# Fitting a nanobody to the helices of uL29

A helical surface that mixes greasy side chains with charged ones poses a chemical problem. A binder has to cover the leucines and valines without stranding the neighbouring lysines and acids away from water. Our example is large ribosomal subunit protein uL29 from Candidatus Gottesmanbacteria bacterium, and the binder is a nanobody. Every structure and outcome here is computed by a model, with no laboratory measurement behind it.

Target sequence: MKRKDFQNLRQKEEGELNTLLSSLDKEVVKLNLNIKMRKEKNTSAIESKKKDIARILTILKERQLKNGKIS

Starting nanobody: DVQLVESGGGLVQPGGSLRLSCAYSGSVSRLRIADWYRQAPGKERELVAGIMSVNYGSADSTNYADSVKGRFTISRDSAKNTVYLQMNSLKPEDTAVYYCNALLAVSGVNRFYWGQGTQVTVSS

The two are predicted to dock like this:
């Protein structure tokens, strides 16, 4: 994921974040399968995707904490 | 069609233990976030414990409010589609309605769901 995309994550709506999350999940599954089948040796790509996933989940969780304070 | 159902609440003496369960139903393919919140009368809802699943097969990340660290443990059992909150050494200050909040994947769509809450009362 490009650096400008990271800076824009907090601007994305929940639906867009969930769509991106689903896309990243599919990429991680594909990368893990390719490593298991010895078609991919670069494990840093998986770690980069995992970091992106963690960032998205953190943003989504932060927004839920805000919802608990609105009422 | 997805439901979160909390159970395990009740009346308990100080020092006692309870185990709360949050069962999710439907065609859920993955749990991403599970949080326990609580709300005491006249207080704002607060996060008690949380679990985050970043990747299949990876260890979950957990976090706790300072007031419950060392006494409460969050866990899950994916085979039973259930999240647990083990509450030990309960205090009157733990009296509240406890709510489960989860980010669940259903048919490729991630969405937050809330349970209805379960009452925990710690009193002599």
């Amino acid at each position: 994921m490009k650096r400008k995309d990271f800076q824009n994550l907090r601007q994305k709506e929940e639906g867009e974040l969930n769509t991106l999350l689903s896309s990243l999940d599919k990429e991680v599954v594909k990368l893990n399968l390719n490593i298991k089948m010895r078609k991919e040796k670069n494990t840093s790509a998986i770690e980069s995707k995992k970091k992106d996933i963690a960032r998205i989940l953190t943003i989504l969780k932060e927004r839920q904490l805000k919802n608990g304070k609105i009422s | 069609d997805v439901q979160l159902v909390e159970s395990g609440g009740g009346l308990v003496q100080p020092g006692g233990s309870l185990r709360l369960s949050c069962a999710y139903s439907g065609s859920v393919s993955r749990l991403r976030i599970a949080d326990w919140y609580r709300q005491a009368p006249g207080k704002e809802r607060e996060l008690v414990a949380g679990i985050m699943s970043v990747n299949y097969g990876s260890a979950d990340s957990t976090n706790y409010a300072d007031s419950v660290k060392g006494r409460f443990t969050i866990s899950r059992d994916s085979a039973k589609n259930t999240v647990y909150l083990q509450m030990n050494s309960l205090k009157p200050e733990d009296t509240a309605v406890y709510y489960c909040n989860a980010l669940l994947a259903v048919s490729g769509v991630n969405r937050f769901y809330w349970g209805q809450g379960t009452q925990v009362t710690v009193s002599s």

Numbering runs sequentially along each chain rather than following an antibody scheme. Each design edits the best design so far and is compared with it.

## The CDR loops along the helices

If we make V109Y, do we lose predicted affinity? No, we gain it, and the edit carries forward. The CDR3 valine has no steady partner, whereas tyrosine packs against target N18, and binder N110 adds a hydrogen bond to the same residue. The longer side chain probably reaches surface that valine cannot.

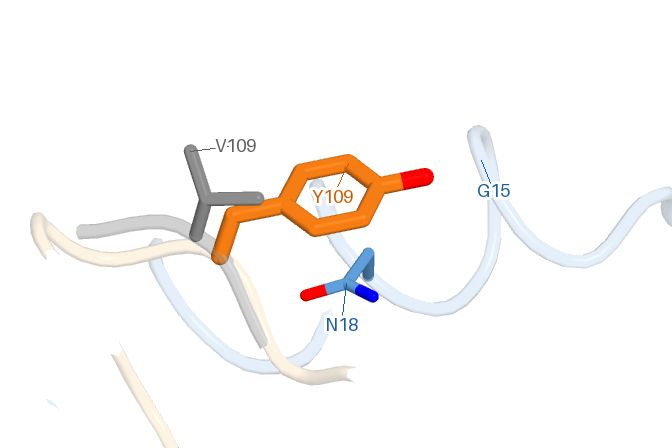
V109Y beside target G15 and N18, with the old side chain gray, the new one orange and target residues blue. Dashes in these pictures mark polar contacts in a single prediction; the description keeps to bonds found in a majority of the models.

Which direction does predicted binding move with I33Y? Sharply downward. In CDR1, isoleucine rests on target L57 and K61. With tyrosine, the model cannot place the binder reliably, so there are no new contacts to read. The ring may be too bulky here.

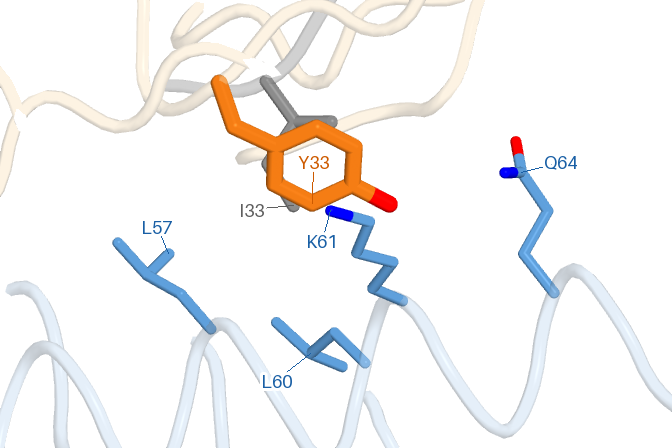
I33Y with target L57, L60, K61 and Q64.

Is N55K one to keep, cut or shrug at? Shrug: predicted binding is flat, and we leave it behind. The CDR2 asparagine packs on target K50, which the like-charged lysine only grazes. Binder Y56 picks up contacts with target V28, V29 and K50, perhaps compensating.

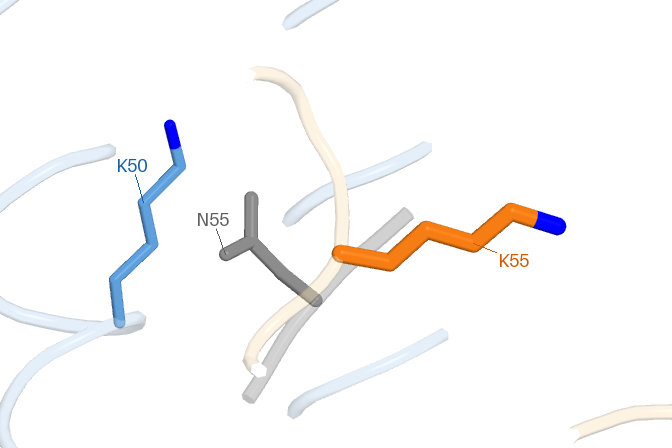
N55K next to target K50.

Does D35E/M52R make the binder stick better? Yes, predicted binding improves, and both edits stay. In CDR1, glutamate preserves the salt bridge to target K61 and, being longer, also packs against it. In CDR2, arginine trades methionine's packing on target L57 for a hydrogen bond to T58. Binder R32 also settles against target L21. Either edit, or both, could be responsible.

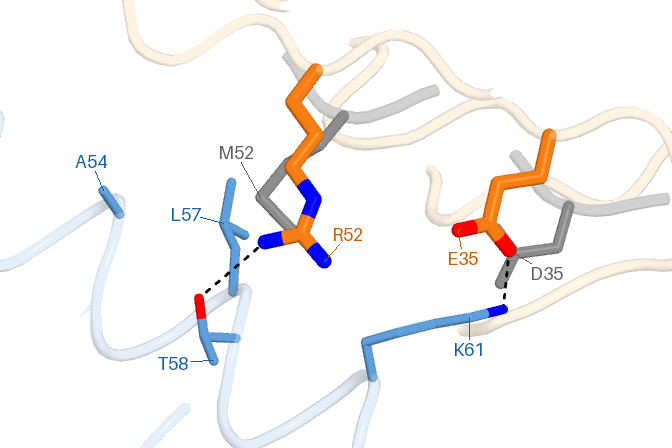
M52R and D35E with target A54, L57, T58 and K61.

Does G57N leave predicted binding unchanged? Yes, roughly, so it is not adopted. Neither glycine nor asparagine at this CDR2 position holds a steady contact. Neighbouring binder S58 gains a hydrogen bond to target K50, with no evident benefit.

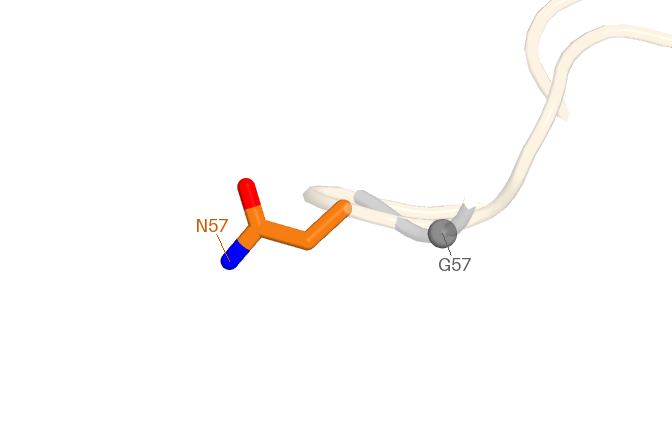
G57N, with no target residue close enough to be drawn.

## CDR3 and CDR2, near target N18 and K50

Does N110S cost us predicted affinity? No, affinity rises in the model, and serine stays. It gives up asparagine's packing and extra hydrogen bond with target N18 but keeps the backbone hydrogen bond. Meanwhile, binder Y109 gains a hydrogen bond to target E14. A smaller side chain may let CDR3 sit more comfortably.

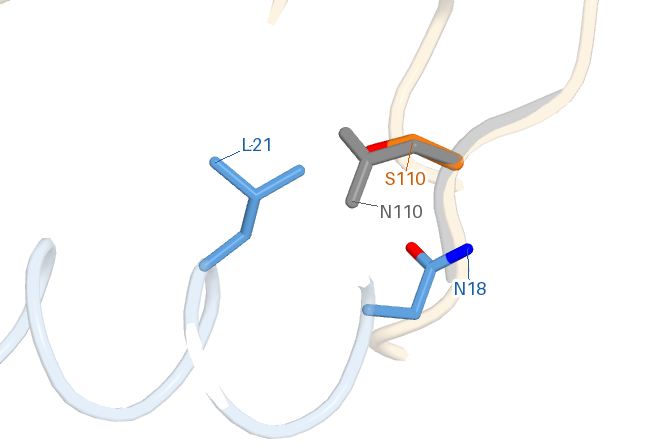
N110S beside target N18 and L21.

Which way does predicted binding go with N55G/S58L? Nowhere much, and we move on without them. Glycine loses asparagine's packing on target K50, while leucine replaces serine's hydrogen bond to that lysine with packing. Lysine has a greasy stem as well as a charged tip, which may explain why this CDR2 exchange is tolerated.

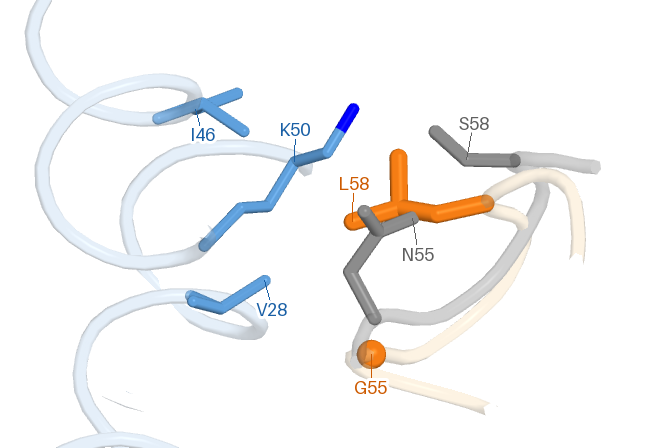
N55G and S58L with target V28, I46 and K50.

What is the call on I33T/G108T/Y109E? Cut it; predicted binding is far worse. Binder T33 only brushes target L57, where isoleucine packs. In CDR3, T108 loses glycine's backbone hydrogen bond to target S22, and E109 loses tyrosine's hold on target E14 and N18. Putting an acid near E14 may also cause repulsion, but the three edits cannot be weighed separately.

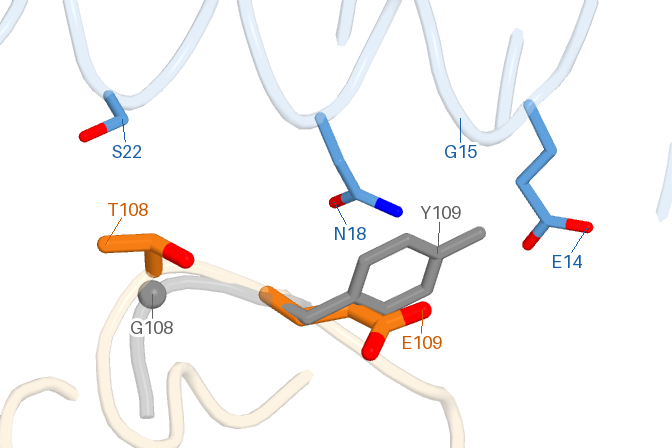
Y109E and G108T with target E14, G15, N18 and S22.

Does Y56F give a tighter grip? No, predicted binding stays about where it is, and tyrosine remains. The CDR2 tyrosine packs on target V29, and phenylalanine spreads across D25, V28 and V29. The hydroxyl seems dispensable in this setting, with either ring suiting the valines.

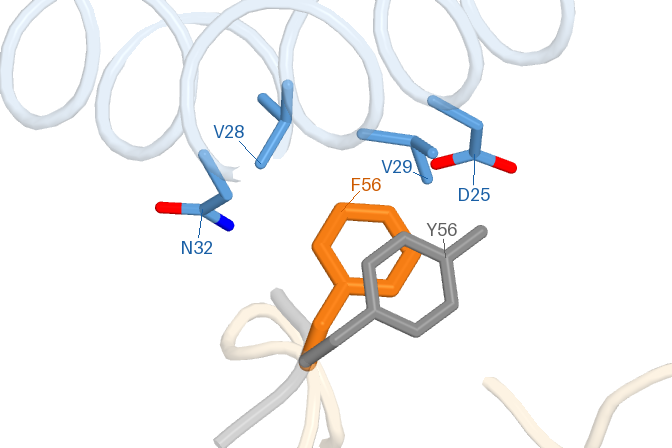
Y56F against target D25, V28, V29 and N32.

## Around target D25 and K61

Does N55G/G57N/A105R leave predicted binding unchanged? No, it goes up, and all three edits carry forward. In CDR3, arginine forms a salt bridge to target D25 where alanine has no steady contact. Binder G55 loosens its contact with target K50 as binder V54 and Y56 engage it, and binder N57 still has no steady partner. The salt bridge is a tempting explanation, since the other edits appear in earlier neutral designs, but A105R is never tested alone.

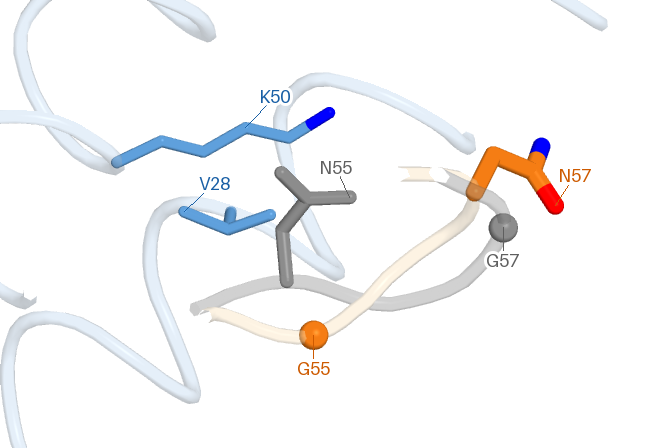
N55G and G57N with target V28 and K50.

If we make R52M/Y109V/F112W, do we lose predicted affinity? Yes, it falls. Methionine swaps the hydrogen bond to target T58 for packing on L57, and valine loses target E14 and only skims N18. In CDR3, tryptophan covers the same target L60, K61 and Q64 as phenylalanine. Binder Y37 and N101 lose their hydrogen bonds to target K61, though binder N63 gains one. Two edits undo parts of earlier improvements, so we cannot simply blame tryptophan.

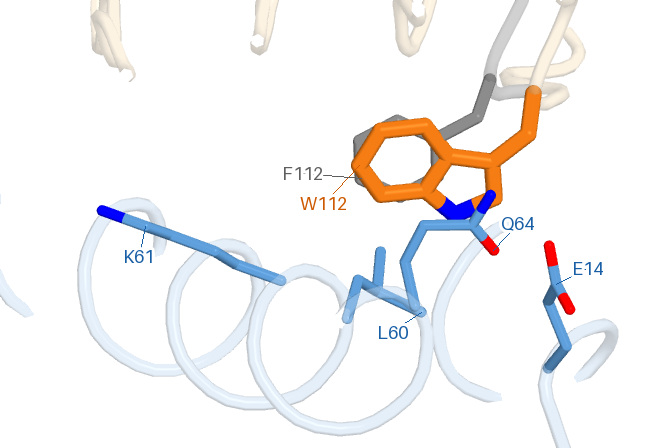
F112W with target E14, L60, K61 and Q64.

Where does S53V/S110L take predicted binding? A long way down. In CDR2, valine loses serine's faint contact with target L57. Leucine leaves target N18 to pack on L21 and D25, with a backbone hydrogen bond to S22. Elsewhere, binder R32, R52 and V54 let go of target L21, T58 and K50, respectively. This suggests that the new contacts come at the cost of the wider fit.

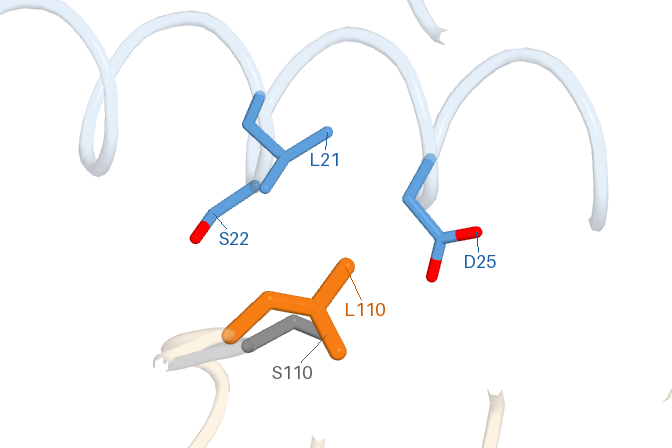
S110L with target L21, S22 and D25, the old binder laid onto the new pose.

Should we keep R30L, cut it or stay indifferent? Indifferent: predicted binding is flat, so arginine remains. This CDR1 residue forms a salt bridge with target D25 in the starting design but by now hardly reaches it, and leucine does no more. With binder R32 and R105 both pairing with that acid, a third arginine is probably redundant.

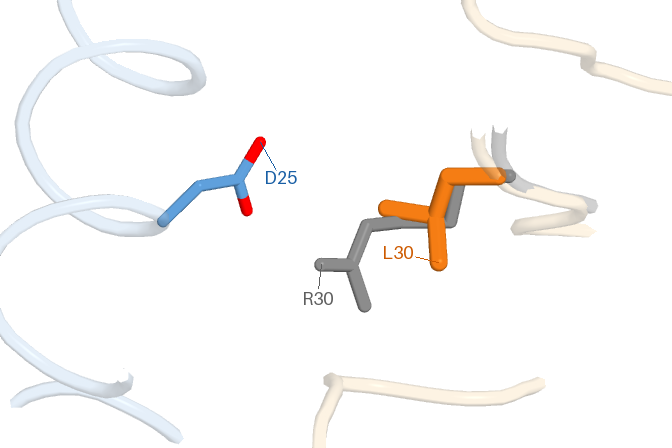
R30L near target D25.

Does R32G/Y56N help the binder hold on? No, predicted binding becomes much worse. Glycine removes a CDR1 arginine that packs on target L21 and L57 and forms a salt bridge with D25. Asparagine loses tyrosine's packing on target V28 and N32, along with hydrogen bonds to N32 and, through the backbone, K50. Both edits remove substantial contacts, and their shares of the loss are unknown.

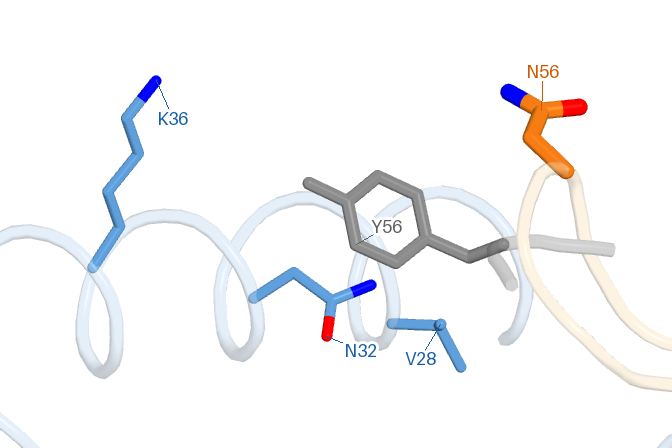
Y56N with target V28, N32 and K36.

Is predicted binding unchanged by E35K? No, it goes down. Glutamate packs on target K61 and balances its charge, whereas lysine instead hydrogen-bonds to target Q64. Binder Y37 and N101 lose their hydrogen bonds to K61 too. Since both aspartate and glutamate form the salt bridge, the reversed charge is the likely problem.

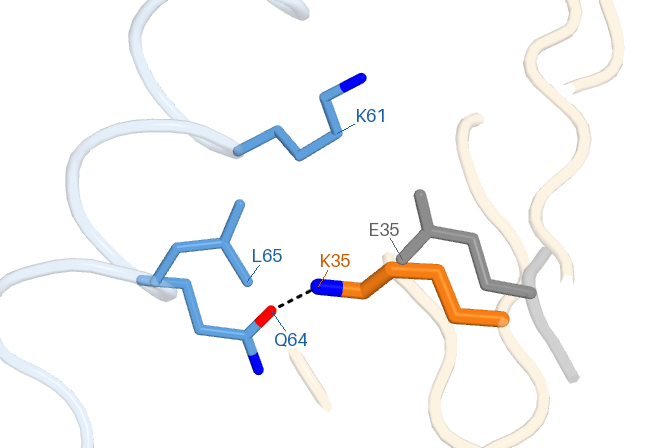
E35K with target K61, Q64 and L65.

Do we lose predicted affinity with G55I/N101D/S110D? Yes, a great deal. Beforehand, binder G55 grazes target K50, binder N101 in CDR3 hydrogen-bonds to target K61 and Q64, and binder S110 makes its backbone bond to target N18. Afterwards, the model finds no dependable arrangement, so contacts cannot tell us which edit does the damage.

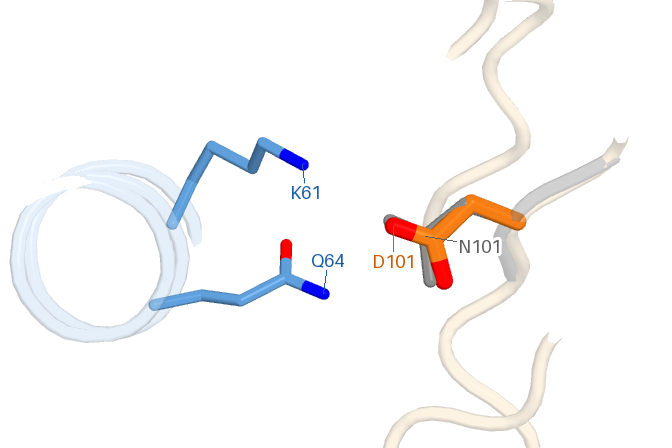
N101D with target K61 and Q64, the variant laid onto the earlier design's pose.

## The whole interface

The best design overall carries D35E/M52R/N55G/G57N/A105R/V109Y/N110S. It is predicted to bind far better than the starting nanobody, with a confidently modelled interface.

Final nanobody: DVQLVESGGGLVQPGGSLRLSCAYSGSVSRLRIAEWYRQAPGKERELVAGIRSVGYNSADSTNYADSVKGRFTISRDSAKNTVYLQMNSLKPEDTAVYYCNALLRVSGYSRFYWGQGTQVTVSS

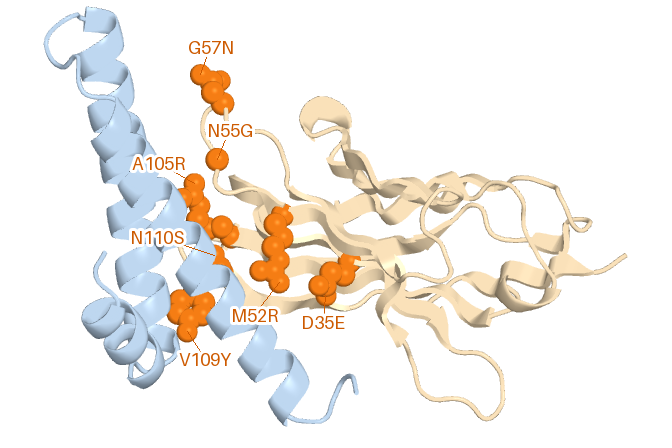
The whole final complex, with the target pale blue, the binder pale orange and side chains that differ from the start as orange spheres.

The predictions favor opposite charges at two sites: an acid at binder position 35 for target K61, supported by hydrogen bonds from binder Y37 and N101, and arginines at binder 32 and 105 for target D25. Between these sites, binder I33 and F112 cover target L57 and L60, while binder R52 hydrogen-bonds to target T58.

On the flanks, they favor tyrosine at binder 109 for target E14 and N18, with small neighbours, G108 and S110, making backbone hydrogen bonds. An aromatic ring at binder 56 suits the patch around target V28, and binder V54 packs on target K50, I53 and A54. Binder positions 30 and 57 look more forgiving.

The clearest things to avoid, by these predictions, are a bulky ring at binder 33 and a positive charge at 35. On weaker evidence from combined edits, also avoid stripping the large side chains from binder 32 and 56, enlarging 108 or 110, or adding acids to CDR3.